Student: The target is an IPT/TIG domain-containing protein from a Planctomycetota bacterium: MMARAGIGGISVEPNPAAEGGTVTVTGPPDSHVYVGHGGKTTRVKLGRDGKAKVAVPGKGGQEFTVTDGNFPKPKSVVVEIVATGRAPRIKLRGAI

The starting binder is a nanobody, numbered sequentially along its chain: QVQLVESGGGLVQAGGSLRLSCAASGFTEIIIFTHWYRQAPGKEREWVAAIMSDGSLIHYADSVKGRFTISRDNAKNTVYLQMNSLKPEDTAVYYCNVEAANRYIPEKDYWGQGTQVTVSS

Backbone model:
């Protein structure tokens, strides 16, 4: 399964992300991103290395978004959340 | 299948108001942003306003700020553009544009067919 970030924009690793874990958001140095889940959005600043660690906001089976909010053409990534400790059954979701 | 249907356009006097609607259906992707664009005859398409699907980010072009309000009805999967204090310069075809994505595919744009707004003196 492959997560895809917008080229020249932002990326999020890992994707899928573990419930209760963290992800690393990568994007332009010293810029801001917006993490959206459950009708709430959190503004996060990326460091000089273009990175920030972000707590996963939600439960396994849900998703969250990360966007740069650069209107008129924002870039966005959708992150799938999976439960930790679950015995894996390998399934290629959207290997279309 | 994905459909975006704009409505609410028409003829209105300068100083008047109109409310446009953009109804979205058939999406299997996550809608992230809905935009309004407009295009007047002989001009390039111009961005007007945007709203994030959860309502948390809203942004306007300078030319409409203070006069137009974008909003969302979550229950109807519909985005509105309330246009007040209309001017002849607002005459255009108004287009709904949706950016949607999933974890496999980055954002993709979807466009409606547009609705005509004509503002007379």
């Amino acid at each position: 399964m492959m997560a895809r970030a917008g080229i020249g924009g932002i990326s999020v690793e890992p994707n899928p992300a573990a419930e209760g874990g963290t992800v690393t958001v990568t994007g332009p140095p010293d810029s801001h991103v917006y993490v959206g889940h459950g009708g709430k959005t959190t503004r996060v600043k990326l460091g000089r290395d273009g990175k920030a660690k972000v707590a996963v906001p939600g439960k396994g089976g849900q998703e969250f978004t990360v966007t740069d909010g650069n209107f008129p053409k924002p870039k966005s990534v959708v992150v799938e959340i999976v439960a930790t400790g679950r015995a894996p059954r390998i399934k290629l979701r959207g290997a279309i | 299948q994905v459909q975006l249907v704009e409505s609410g356009g028409g003829l209105v006097q300068a100083g008047g108001s109109l409310r446009l609607s953009c109804a979205a259906s058939g999406f299997t992707e996550i809608i992230i942003f809905t935009h309004w664009y407009r295009q007047a005859p002989g001009k390039e398409r111009e961005w007007v306003a945007a709203i994030m699907s959860d309502g948390s980010l809203i942004h306007y072009a300078d030319s409409v700020k203070g006069r137009f309000t974008i909003s969302r009805d979550n229950a109807k999967n519909t985005v509105y553009l309330q246009m007040n204090s209309l001017k002849p310069e607002d005459t255009a075809v108004y287009y709904c544009n949706v950016e949607a994505a999933n974890r496999y595919i980055p954002e993709k744009d979807y466009w409606g067919q547009g609705t005509q707004v004509t503002v007379s003196s």

Tutor: Every structure and binding effect we discuss is predicted by computation, not measured.

Student: What happens with leucine in place of Arg103, phenylalanine in place of Tyr104 and leucine in place of Pro106, all in the binder's CDR3?

Tutor: They are predicted to weaken binding greatly. Arg103 forms a salt bridge with the target's Glu80, whereas uncharged leucine only rests against target Glu63. The other positions make no lasting contact either way, so the lost bridge is a plausible cause. The starting design remains the parent sequence, which only an improvement can replace.

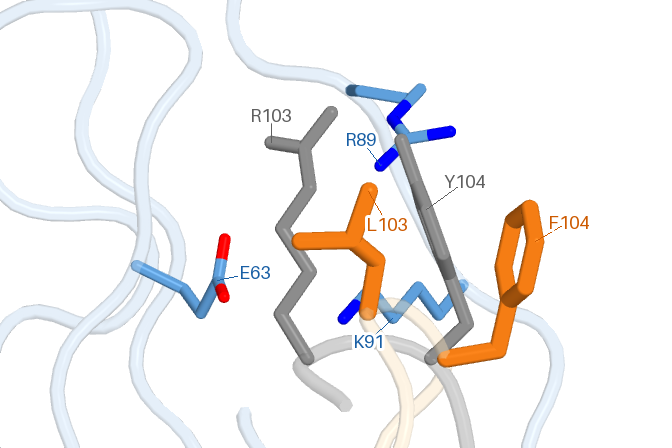
Leucine in place of Arg103 and phenylalanine in place of Tyr104 with target Glu63, Arg89 and Lys91, the old binder overlaid on the new pose (old side chains gray, new orange, target blue). Throughout, dashed lines are the polar contacts of just the one model drawn; the text goes by what most predictions agree on, which may be fewer bonds.

Student: And leucine in place of Ile32 with methionine in place of His35, in CDR1?

Tutor: That is a predicted loss. Position 32 moves from target Ser76 to Thr65, while methionine keeps target Phe71 and adds Pro74. However, the binder's Met52, Asp54 and Ser56 all lose contacts, suggesting that reshaping CDR1 unsettles CDR2.

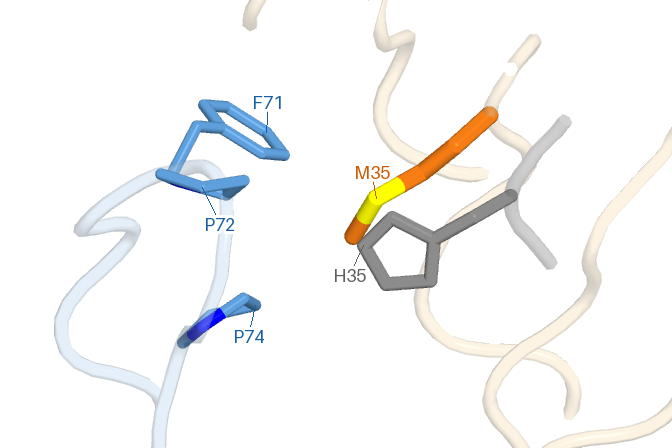
Methionine in place of His35, with target Phe71, Pro72 and Pro74.

Student: What about glutamine in place of both Ser56 in CDR2 and Glu107 in CDR3?

Tutor: Predicted binding is essentially unchanged, so the parent sequence stays. Position 56 trades its hydrogen bond to target Thr41 for packing. Gln107 leaves target Lys75 but keeps the hydrogen bond to Ser76's backbone and adds one to Pro74's. Reaching that backbone may matter more than carrying a charge.

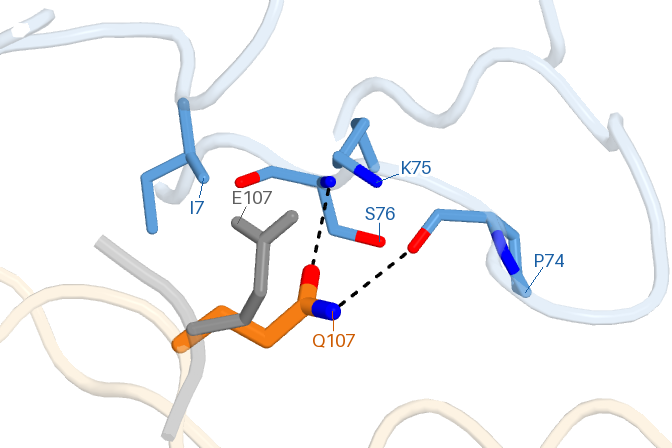
Glutamine in place of Glu107, with target Pro74, Lys75 and Ser76.

Student: Suppose we put tyrosine in place of Phe33, glutamate in place of Asp54 and aspartate in place of Glu99?

Tutor: The predicted loss is large. In CDR1, Phe33 lies against target Thr67, Phe71 and Pro74; tyrosine retains only Pro74, perhaps because its hydroxyl suits this nonpolar patch poorly. The longer Glu54 shifts from target Gly39 to Lys40 and bonds to Thr41's backbone. The shorter Asp99, in CDR3, loses target Pro74, and binder Glu107 loses its backbone hydrogen bond.

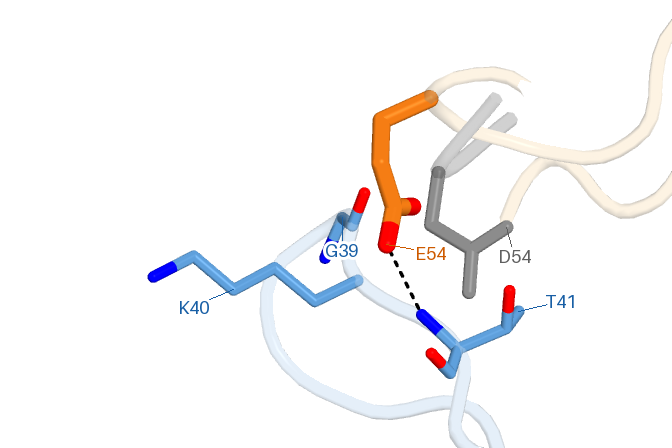
Glutamate in place of Asp54 with target Gly39, Lys40 and Thr41, the old binder overlaid on the new pose.

Student: How about arginine in place of Phe33, leucine in place of Ser56 and glutamine in place of Glu99?

Tutor: This variant is predicted to impair binding severely. Its position on the target is too uncertain to read new contacts. Arginine would bring charge to the patch around target Phe71, and leucine cannot reproduce serine's hydrogen bond, but the effects cannot be separated.

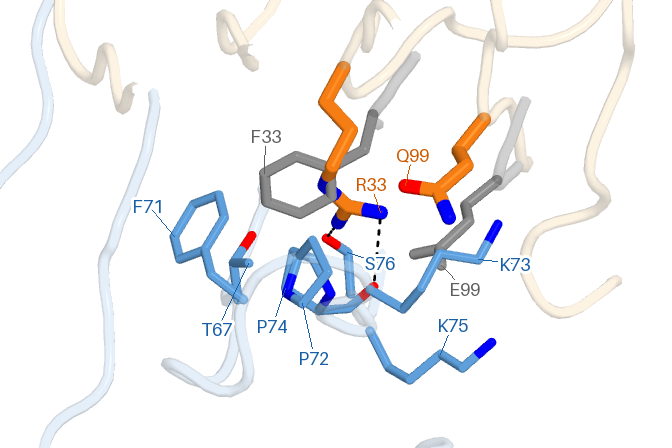
Arginine in place of Phe33 and glutamine in place of Glu99, with target Thr67, Phe71 and Pro74.

Student: What does glycine in place of Leu57 do, alongside tryptophan in place of Tyr104?

Tutor: The pair is predicted to weaken binding sharply, with no reliable binding arrangement. Leu57, in CDR2, touches the rings of target Tyr34 and Phe71. Glycine removes that hydrophobic side chain and loosens the backbone, either of which could hurt.

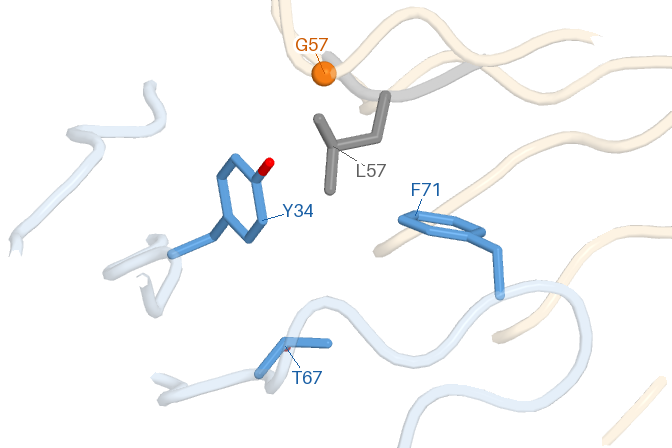
Glycine in place of Leu57, with target Tyr34, Thr67 and Phe71.

Student: Consider valine in place of His59, lysine in place of Arg103 and threonine in place of Asp109.

Tutor: Together they give a large predicted loss. Valine still meets target Phe71 from CDR2, as histidine does. Lysine touches target Glu80 without the salt bridge, and threonine gives up Asp109's bridge to target Lys73. Weaker charge pairing along CDR3 may be responsible.

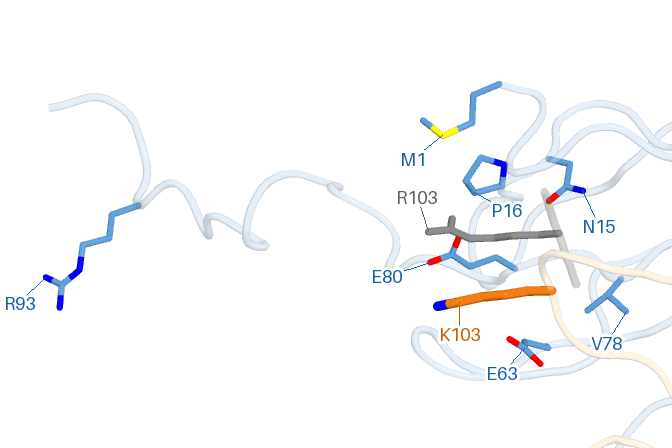
Lysine in place of Arg103, with target Asn15, Pro16 and Glu80.

Student: And alanine in place of Ser56, glycine in place of Leu57 and serine in place of Tyr104?

Tutor: Predicted binding drops steeply, and the binder cannot be placed with confidence. CDR2 gives up both the hydroxyl that bonds to target Thr41 and the leucine against target Tyr34 and Phe71, probably leaving it little grip.

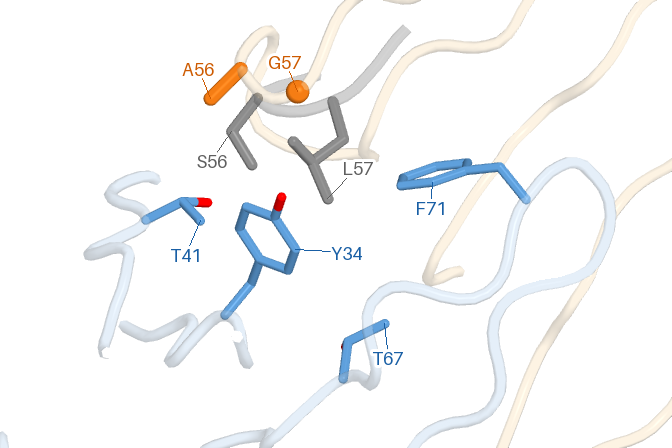
Alanine in place of Ser56 and glycine in place of Leu57, with target Tyr34, Thr41 and Phe71.

Student: What follows from valine in place of Phe33 and arginine in place of Tyr104?

Tutor: A large predicted loss. Valine keeps target Phe71 and Pro74 but misses Thr67, and position 104 still makes no stable contact. The binder shifts, gaining a bridge from Glu107 to target Lys75 but pulling its framework Trp47 off Phe71. Valine may be too small to preserve the fit.

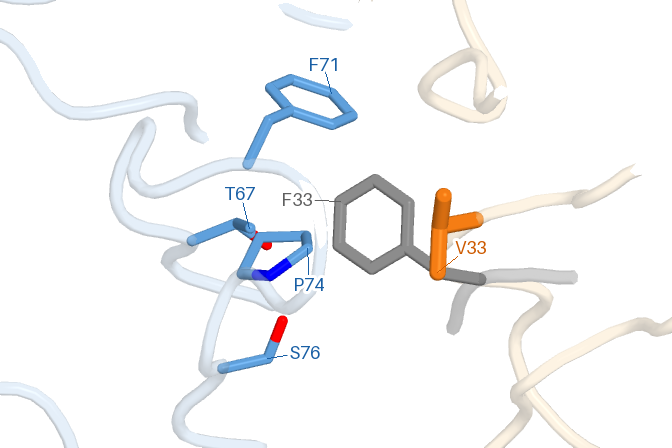
Valine in place of Phe33, with target Thr67, Phe71 and Pro74.

Student: What about serine in place of Asn102 and aspartate in place of Glu107, both in CDR3?

Tutor: These substitutions are predicted to impair binding. Position 102 only grazes target Val78 with either residue. Aspartate keeps the charge but loses the backbone hydrogen bond and merely brushes target Lys75 and Ser76, again suggesting that length matters at 107.

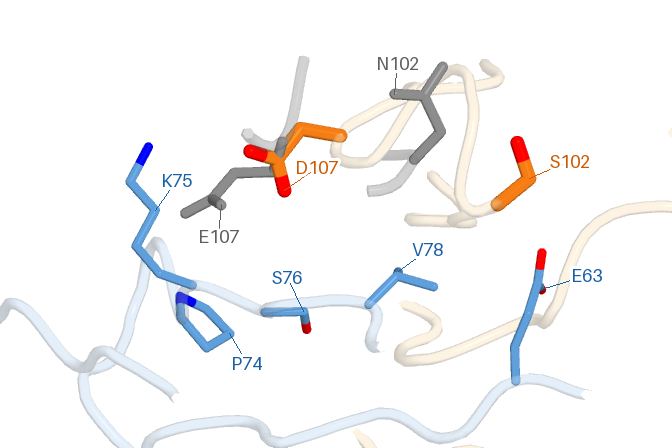
Serine in place of Asn102 and aspartate in place of Glu107, with target Lys75, Ser76 and Val78.

Student: How does leucine in place of Phe33 fare with asparagine in place of Tyr104?

Tutor: It is predicted to weaken binding greatly, leaving no trustworthy picture of the complex. Leucine is hydrophobic but lacks the flat ring that spans target Thr67, Phe71 and Pro74. Losing Tyr104 might also alter the loop's shape.

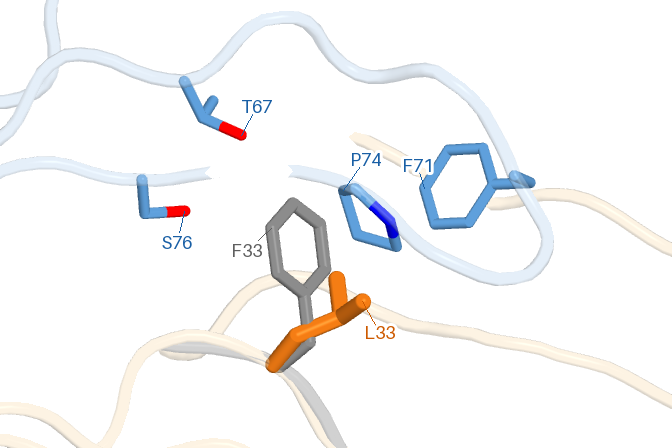
Leucine in place of Phe33 with target Thr67, Phe71 and Pro74, the variant overlaid on the parent sequence's pose.

Student: And phenylalanine in place of Leu57 with isoleucine in place of Asn102?

Tutor: The prediction is about level, so neither is kept. Phenylalanine retains target Tyr34 and Phe71 and extends to Thr41, Thr67 and Gly69, while isoleucine loses the faint touch on Val78. The wider packing may be offset by losses, including binder Ser56's hydrogen bond.

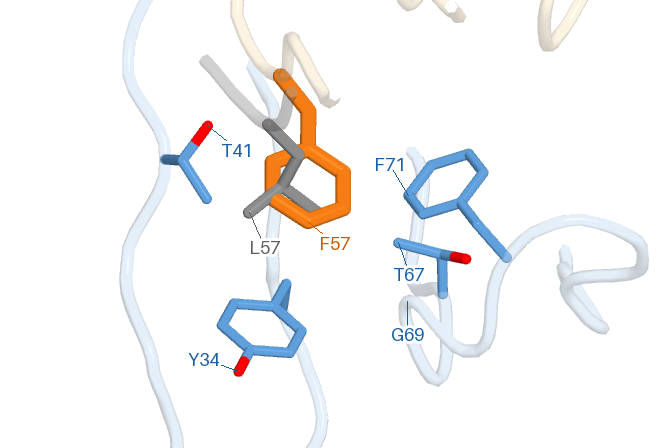
Phenylalanine in place of Leu57, with target Tyr34, Thr41, Thr67, Gly69 and Phe71.

Student: Then what of valine in place of Leu57 with leucine in place of Asn102?

Tutor: Here the predicted loss is large. Valine still touches target Tyr34 and Phe71, and position 102 still skims Val78. Binder Trp47 leaves Phe71, although CDR3 gains polar contacts. These changes do not readily explain so big a drop.

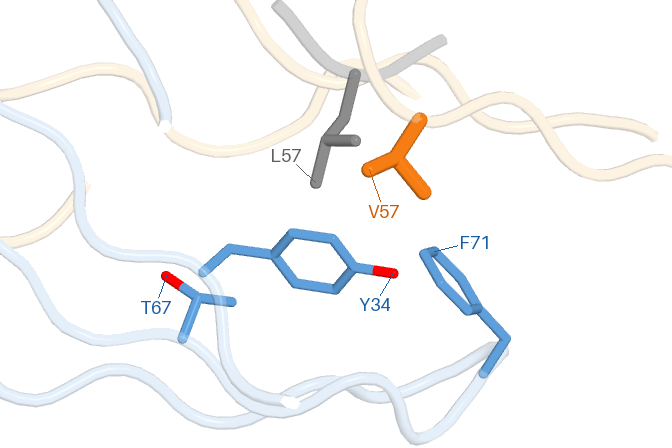
Valine in place of Leu57, with target Tyr34, Thr67 and Phe71.

Student: Suppose we combine phenylalanine in place of Leu57, lysine in place of Arg103 and serine in place of Glu107?

Tutor: That is predicted to weaken binding. Phenylalanine keeps leucine's partners, and this time lysine preserves the bridge to target Glu80. Serine loses target Lys75 and the backbone of Ser76, making another short side chain at 107 the likeliest cause.

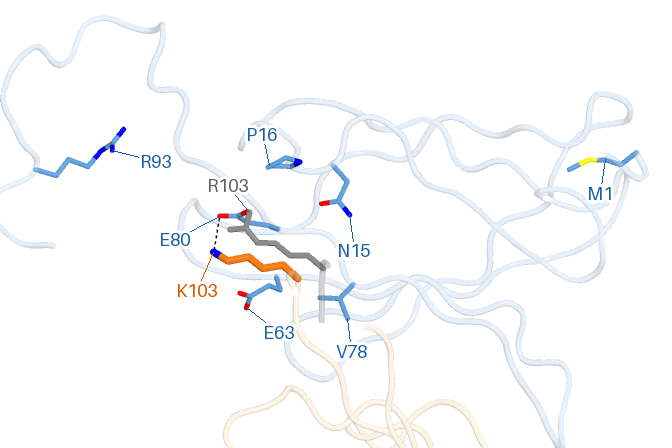
Lysine in place of Arg103, with target Glu63, Val78 and Glu80.

Student: What about tyrosine in place of Phe33, glycine in place of Leu57 and arginine in place of Tyr104?

Tutor: The combination is predicted to impair binding severely, with no dependable placement. Phe33 and Leu57 both touch target Phe71, so that patch is probably disturbed from both sides. Yet every variant replacing Tyr104 also fares badly, so its role remains unresolved.

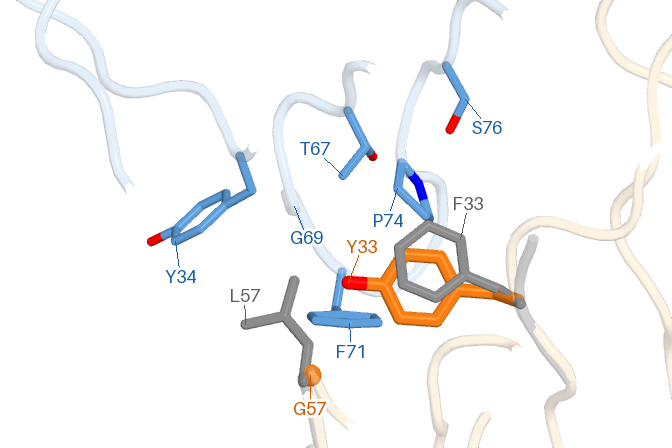
Tyrosine in place of Phe33 and glycine in place of Leu57 with target Tyr34, Phe71 and Pro74, the variant overlaid on the parent sequence's pose.

Student: And arginine in place of Ser53 in CDR2, with threonine in place of Ile105 in CDR3?

Tutor: This variant is predicted to improve binding and becomes the parent sequence. Neither position holds a steady contact before or after, and binder Glu99 loosens from target Pro74, so the contacts do not explain the gain.

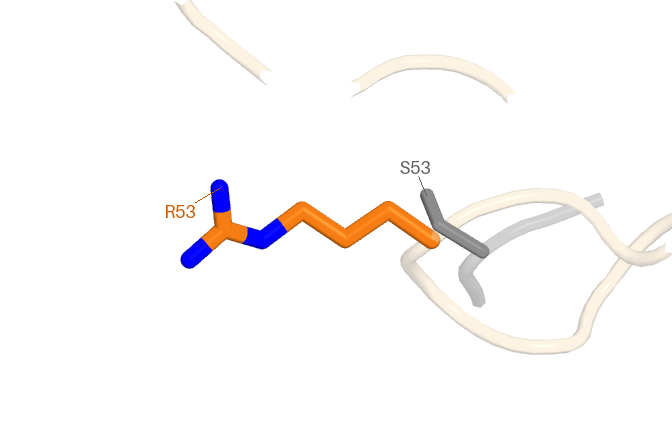
Arginine in place of Ser53, with no target residue close enough to draw.

Student: From there, what about isoleucine in place of Glu29 in CDR1, and glutamine in place of Glu99?

Tutor: That is a predicted gain, and both substitutions carry forward. Position 29 makes no lasting contact either way. Glu99 only grazes target Lys73 and Pro74, whereas glutamine nestles against Pro74 and hydrogen-bonds to its backbone. An amide can donate to a carbonyl as a carboxylate cannot, which may help here, though it does not rescue the earlier variant with arginine at 33.

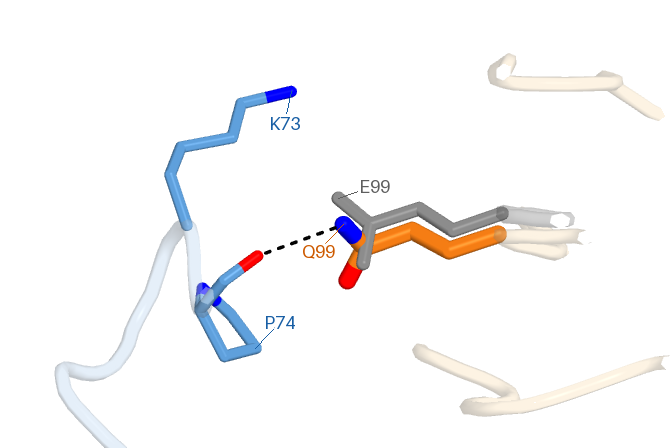
Glutamine in place of Glu99, with target Lys73 and Pro74.

Student: And proline in place of Ile31, phenylalanine in place of Met52 and asparagine in place of Asp54?

Tutor: They are predicted to strengthen binding, and all are kept. Position 31 still makes no steady contact. Phenylalanine keeps target Thr65 and trades Thr67 for Gly36. Asparagine leaves target Gly36 and His37, touches Gly39, and hydrogen-bonds to Thr41 and Gly38's backbone. Binder Arg53 now forms a salt bridge with target Glu63 and a hydrogen bond with Thr65, while binder Leu57 moves from Phe71 to Thr41. CDR2 seems better seated, though no single substitution can take the credit.

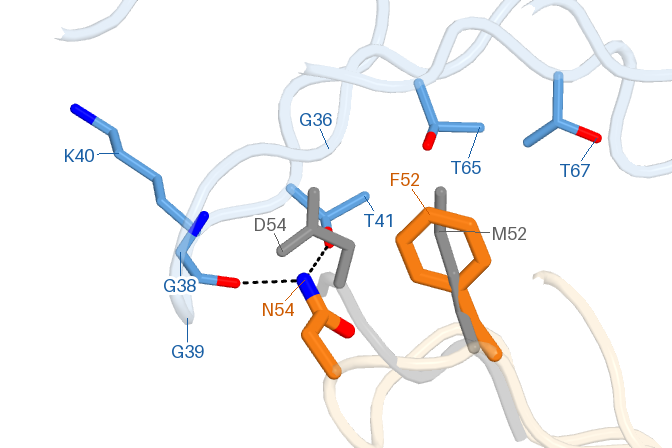
Phenylalanine in place of Met52 and asparagine in place of Asp54, with target Gly36, Gly38, Gly39, Thr41 and Thr65.

Student: Which design is best overall?

Tutor: This last variant, with a confidently modelled interface and a large predicted gain over the start: QVQLVESGGGLVQAGGSLRLSCAASGFTIIPIFTHWYRQAPGKEREWVAAIFRNGSLIHYADSVKGRFTISRDNAKNTVYLQMNSLKPEDTAVYYCNVQAANRYTPEKDYWGQGTQVTVSS

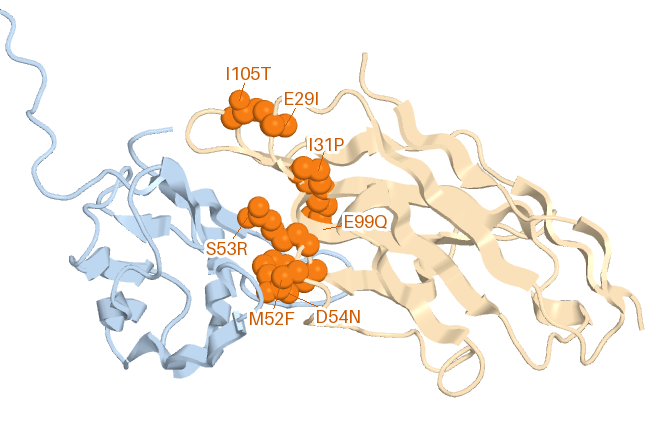
The final complex, with the target pale blue, the binder pale orange and side chains that differ from the start as orange spheres.

Student: So what does this target want from a binder?

Tutor: The predictions favor hydrophobic and aromatic cover for the target's Phe71, Pro72 and Pro74, supplied by the binder's Phe33, His35, Trp47, Ala50 and His59. In CDR2 they favor a ring at 52, leucine or possibly phenylalanine at 57 against target Tyr34, and small hydrogen-bonding residues at 54 and 56 near target Thr41. Arginines at 53 and 103 suit the target's Glu63 and Glu80, while glutamine at 99 and a long polar residue at 107 reach the backbone of target Pro74 and Ser76.

They disfavor replacing Phe33, shrinking Leu57 or Glu107, and removing the charge at 103, and they warrant caution with Tyr104. Because the substitutions always come in groups, each of these preferences is an inference.